The starting design is a nanobody that sits against the strands and neighbouring loops of its target, a DUF4384 domain-containing protein from Sphaerotilaceae. Every structure and outcome here is a computed view of the interface, not a laboratory measurement.

Target sequence: MDAQPEAAPRDLPSQFRSLVARHSDGFDVAAVAERTRLRIDRDDLRFTVTASREGYVYVLLHGPDGSLMQLYPNDRARNNHIGAGETLRLPGANWPLKASDPPGMEHFFVLVAAEPRNFSNWSTEKDPTYGFLTLPSQGPAGSSPGWLLGQADCGHANCKAEYGAAIFSVEAVK

Starting nanobody: QVQLVETGGGLVQPGGSLRLSCTASGFTFSSKFMTWYRQAPGKQRELVAVINSSNGNANYTDSVRGRFTISRDNTKNMVYLQMNSLKPEDTAVYYCNVLNSESWGQGTQVTVSS

In silico complex, binder last:
Amino acid sequence: MDAQPEAAPRDLPSQFRSLVARHSDGFDVAAVAERTRLRIDRDDLRFTVTASREGYVYVLLHGPDGSLMQLYPNDRARNNHIGAGETLRLPGANWPLKASDPPGMEHFFVLVAAEPRNFSNWSTEKDPTYGFLTLPSQGPAGSSPGWLLGQADCGHANCKAEYGAAIFSVEAVK
Amino acid sequence: QVQLVETGGGLVQPGGSLRLSCTASGFTFSSKFMTWYRQAPGKQRELVAVINSSNGNANYTDSVRGRFTISRDNTKNMVYLQMNSLKPEDTAVYYCNVLNSESWGQGTQVTVSS
């Protein structure tokens, strides 16, 4: 018996776009990269995050190698709270994001959740220097993109599910 | 539904200025972040600037920071892009939008050439 085809896997950028399109009403998130073309081993990524409501920021990176990582929060930046209308400048000085191999498009998903979320239950590796989490690049079979919102982790029952999200992409070049 | 009308584009020499305008309707304008994008021939549409709904703060890509200024007038449901020190690489069709909308206006052509 042939393996049943998975539900046609949507690529991660398409899943990101779907989640941005389904953000909670009145929960605007904007993320703006300083530049969209970065030289490997020379240029650092810098970007801003602004949200119309307060919440907790999570930054995921889908790299040209197909990988998925949580870059923020991390072991160098554990407090990921953002105030309403606040502009958060990332990364912090103690966890720079220098463009690195391999070359290609890097897709960033920026989530601002009304209450804390957790991605570590699915992490497969944790970077020892900064605490970046390597995540599976595919969700459970048949799952909606909602797995990319992490698991509720607010410390009480009935965590708020509201969120805003943004995407941007940069090209890493040699 | 969301409707966006861009105006103010044109032909200008390098170093010149243009002011783009956008009339927006079909949503509560004052409560939404507004954006400008541009699309050069053969390129994907790229974000240029974003302006916050509540306090008017703006963020720009590095290629336009210091030269372009996004602003808004909530009493007229208008968003603007003041473009100074224009360069040939700014040549593109410019689009405004409400954040995360998939509805696009026709855009306005900006051409910077000597």

Numbering runs sequentially along each chain, not by an antibody scheme. The binder's CDR1 and CDR2 lie over a target strand around A30 and V32, CDR3 reaches toward V20 and H23, and framework D62 meets target E34 and R35. Each trial makes its swaps in the baseline, the best design so far.

Binder L99, in CDR3, rests on target D28 and V29. With L99->R, would you expect a stronger or weaker binder?

Prediction: Much weaker. No reliable pose emerges. Arginine could in principle pair with D28, but a long, charged side chain probably suits this spot less than a compact hydrocarbon.

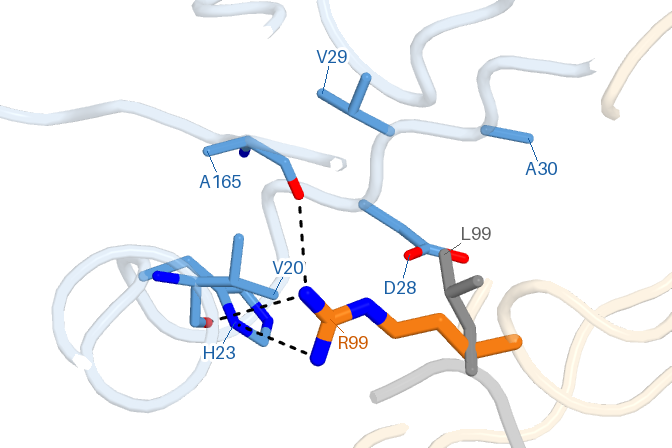
L99->R beside target V20, H23, D28, V29, A30 and A165, with the old side chain gray, the new one orange and target residues blue. Here and below, any dashes link polar atoms that lie close in one sampled model; the discussion ignores those that don't recur across predictions.

Binder F33, in CDR1, makes a backbone hydrogen bond to target D28 and lies against D28, A30, T50, A51 and S52. Could F33->W boost predicted affinity?

Prediction: No, it likely cuts binding sharply. The complex has no convincing arrangement, perhaps because the larger double ring overfills the space.

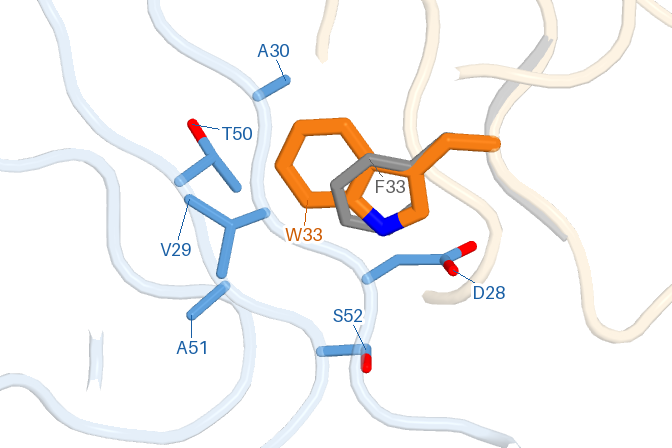
F33->W overlaid on the baseline pose, among target D28, A30 and T50 to S52.

In CDR3, binder N100 touches target V20 and H23, while E102 grazes A21. What happens to modelled affinity with N100->L + E102->T?

Prediction: It falls steeply. The binder finds no dependable position. Losing the polar amide beside H23 may matter, but either swap could be responsible.

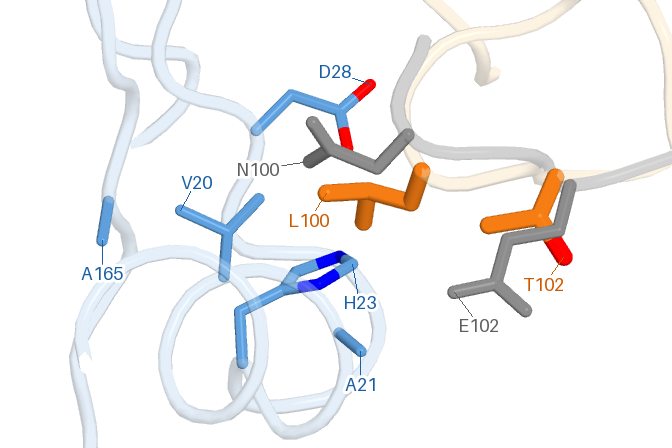
N100->L + E102->T overlaid on the baseline pose, near target V20, A21 and H23.

Binder K32, in CDR1, brushes target G26 and D28, and N55, in CDR2, has no lasting contact. Will K32->A + N55->T let the modelled binder engage more strongly?

Prediction: No, far less strongly. The pose becomes uncertain. Removing a positive charge near D28 is a plausible cause, though the N55 swap may contribute.

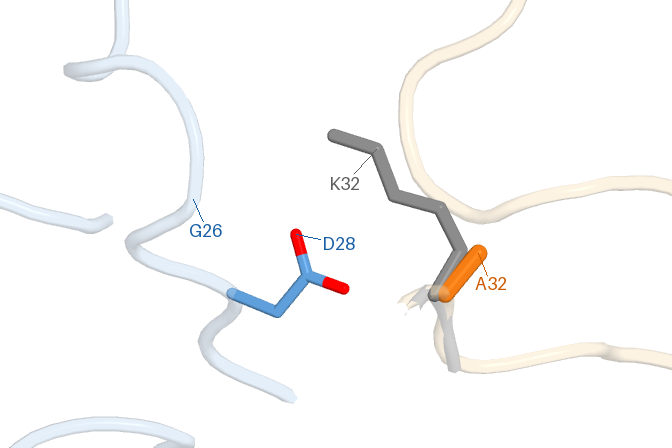
K32->A overlaid on the baseline pose, near target G26 and D28.

Binder F33 spans target D28, A30 and T50 to S52. Does F33->Y make the predicted binding less effective?

Prediction: Yes, much less. No trustworthy pose is found. Tyrosine adds only a hydroxyl, so together with tryptophan it suggests little room for extra bulk or polarity.

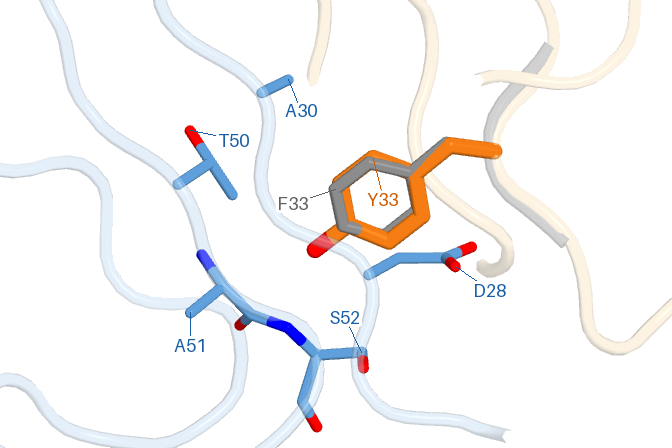
F33->Y overlaid on the baseline pose, among target D28, A30 and T50 to S52.

Binder N59, in CDR2, touches target V32 and hydrogen-bonds to T48. Would you judge N59->R a better or worse binder in the model?

Prediction: A far worse one. Its placement is unresolved. This uncharged patch of strand probably offers no partner for a bulky positive group.

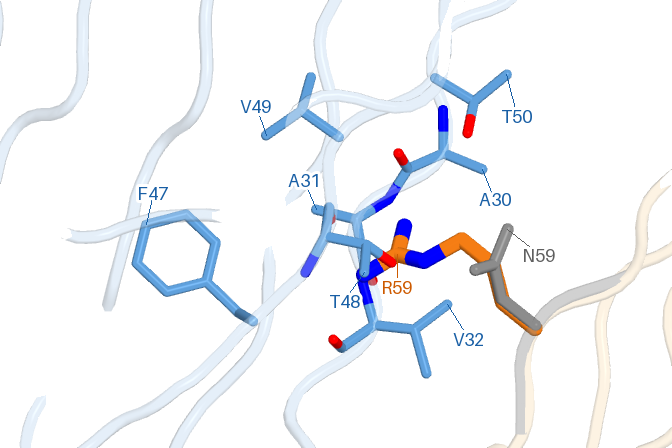
N59->R overlaid on the baseline pose, facing target A30 to V32 and F47 to T50.

Binder V50, in CDR2, sits on target A30. If V50->T is made, do you expect stronger or weaker binding?

Prediction: Much weaker. No clear binding mode remains. Threonine has nearly valine's shape, so the likely cost is a hydroxyl placed against a nonpolar methyl group.

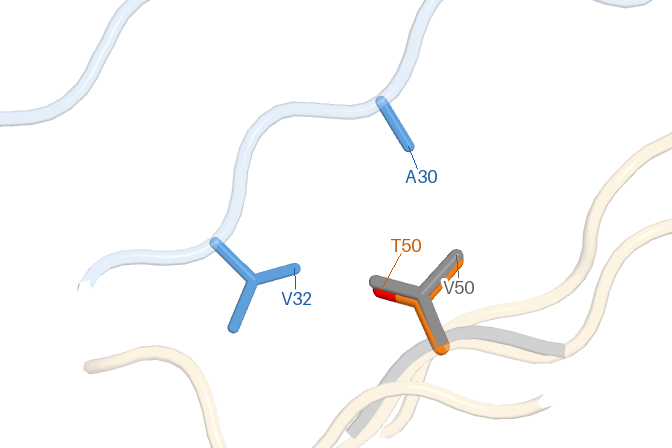
V50->T overlaid on the baseline pose, near target A30 and V32.

Binder N100 meets target V20 and H23, and E102 just reaches A21. Could N100->K + E102->L raise computed affinity?

Prediction: No, it likely lowers it greatly. The docking is unreliable. The pair makes CDR3 more positive and removes the short amide, and these effects cannot be separated.

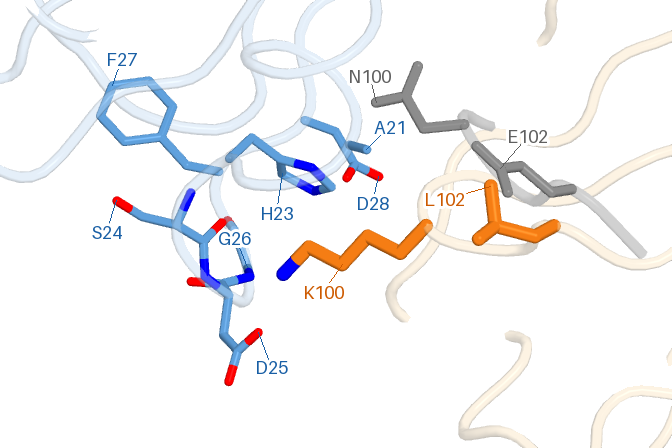
N100->K + E102->L overlaid on the baseline pose, near target A21 and H23 to D28.

Binder N55 has no steady partner, whereas N100 lies against target V20 and H23. How does predicted affinity respond to N55->S + N100->S?

Prediction: It drops sharply. The complex does not settle into a credible pose. Serine may be too short to replace N100, but this swap also has a companion that could be to blame.

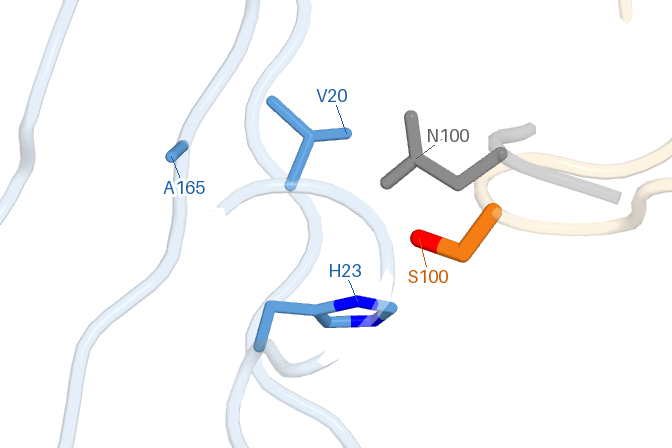
N100->S overlaid on the baseline pose, near target V20, H23 and A165.

Binder N55 makes no regular contact with the target. Will N55->H alone give stronger modelled engagement?

Prediction: No, far weaker. The pose is again in doubt, and the contacts do not explain why. The CDR2 loop shape may be sensitive, or the starting pose may simply be fragile. Either way, the earlier paired losses involving N55 cannot safely be pinned on K32 or N100.

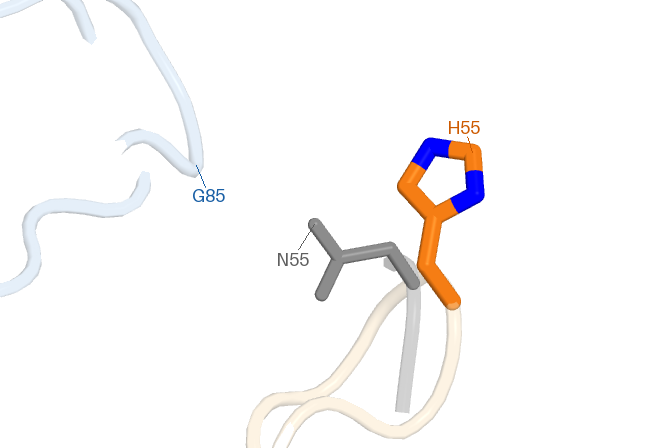
N55->H near target G85.

Binder N57, in CDR2, skims target G85 and T87, while L99 rests on D28 and V29. Does N57->D + L99->I make the binder less effective in the model?

Prediction: No, more effective, and both swaps enter the baseline. I99 lies against target D28 and A30, while D57 has no steady contact. Binder K32 now presses on D28 and forms a salt bridge with it, and F33 gains target V29, although binder D62 loses its salt bridge to R35. The branched isoleucine may seat the binder better around D28, but neither swap is tested alone.

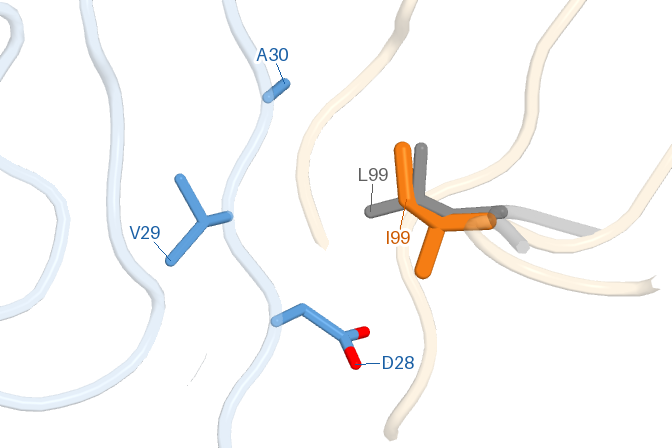
L99->I beside target D28, V29 and A30.

In this baseline, binder N59 touches target V32 but no longer shows its hydrogen bond to T48. Would you expect N59->I to make a better or worse binder?

Prediction: A better one, and the swap is carried forward. I59 covers target V32, T48 and T50. Valine and the methyl groups of threonines offer a nonpolar surface, which isoleucine probably fits better than an amide or arginine does.

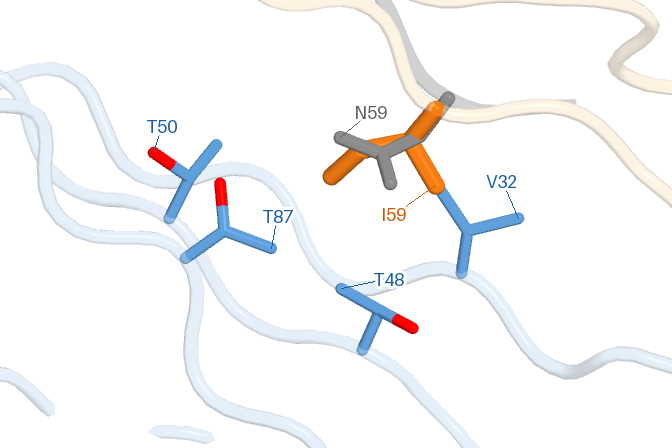
N59->I near target V32, T48, T50 and T87.

Binder S31, in CDR1, lightly touches target D28, and S53, in CDR2, lightly touches S52. With S31->D + S53->N, is the predicted binder stronger or weaker?

Prediction: Much weaker. Both new residues keep the same glancing contacts, so these do not account for the loss. Repulsion between binder D31 and target D28 is possible, but remains an inference from a paired change.

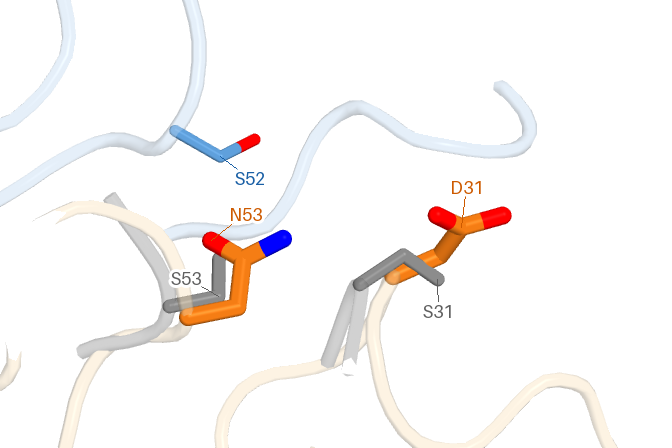
S31->D + S53->N, with target S52.

Binder I59 lies across target V32, T48 and T50. Could I59->A improve modelled binding?

Prediction: No, it likely reduces it greatly. A59 keeps V32 but loses both threonines, and the return of binder D62's salt bridge to target R35 does not compensate. Being nonpolar seems insufficient here without the size to span the patch.

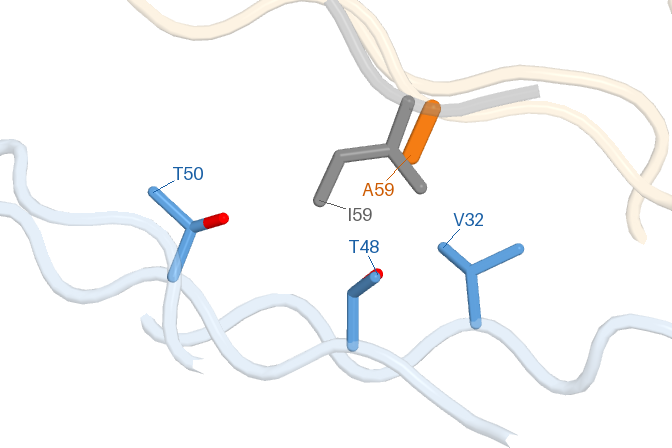
I59->A beside target V32, T48 and T50.

Binder F33 hydrogen-bonds through its backbone to target D28 and covers D28 to A30 and T50 to S52, while N52, in CDR2, grazes T50 and G85. What becomes of computed affinity with F33->I + N52->T?

Prediction: It falls. I33 retains only its packing against D28, without the hydrogen bond, and binder K32 stops packing there. Binder T52 now rests on target T50, and binder V50 gains V32. Losing the ring's broad coverage probably outweighs these gains, though the swaps are not separated.

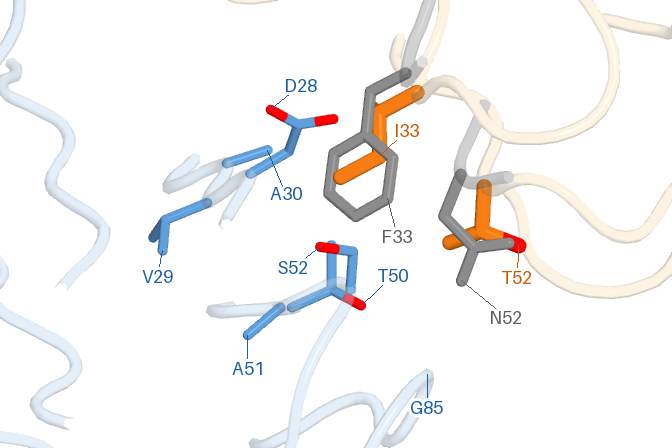
F33->I + N52->T near target D28 to A30, T50 to S52 and G85.

Binder K32 lies against target D28 and forms a salt bridge with it. Will K32->M let the binder engage more strongly in the prediction?

Prediction: No, far less strongly. No dependable pose survives. Methionine keeps much of lysine's length but none of its charge, which points to the salt bridge as the important feature.

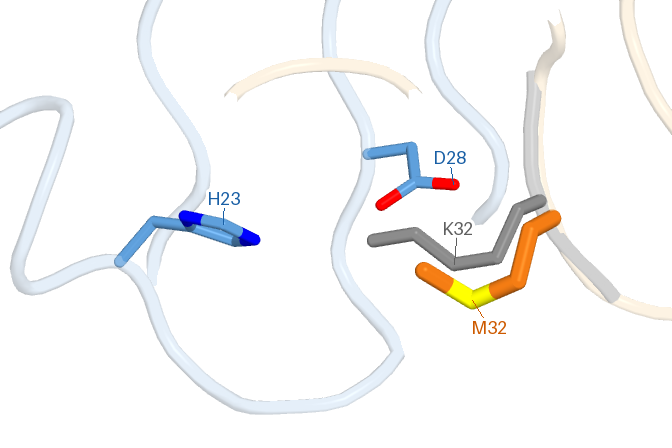
K32->M near target H23 and D28.

The best design overall carries N57->D + N59->I + L99->I. It is predicted to bind far better than the start, with a confidently modelled interface.

Final nanobody: QVQLVETGGGLVQPGGSLRLSCTASGFTFSSKFMTWYRQAPGKQRELVAVINSSNGDAIYTDSVRGRFTISRDNTKNMVYLQMNSLKPEDTAVYYCNVINSESWGQGTQVTVSS

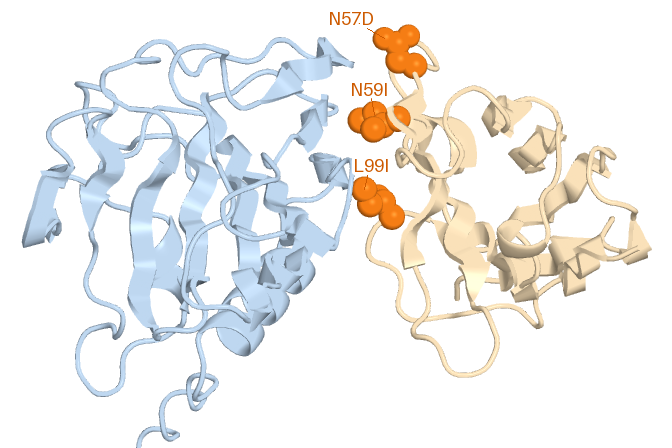
The final complex, with the target pale blue, the binder pale orange and side chains that differ from the start as orange spheres.

For this target, the predictions favor close nonpolar packing along the strands and a positive charge beside D28. Binder K32 supplies that charge, and F33 supplies a flat ring reaching from target D28 to A30 across to T50 to S52. Binder V50 and I99 put branched hydrocarbons on target A30, although I99 is supported only together with D57. Position 59 favors a similar side chain, large enough to cover target V32, T48 and T50, with framework L47 also resting on V32.

At the edges, binder N100 touches target H23 and is worth keeping, though it is never changed alone. Binder D62 touches target R35 and shares a backbone hydrogen bond with E34 despite their nearby like charges, and its salt bridge to R35 appears dispensable.

The predictions argue against arginine at binder positions 59 or 99, alanine at 59, a hydroxyl at 50, a larger ring at 33 and a neutral residue at 32. They also call for caution at peripheral positions such as 31, 53 and 55, where little contact does not guarantee a harmless swap.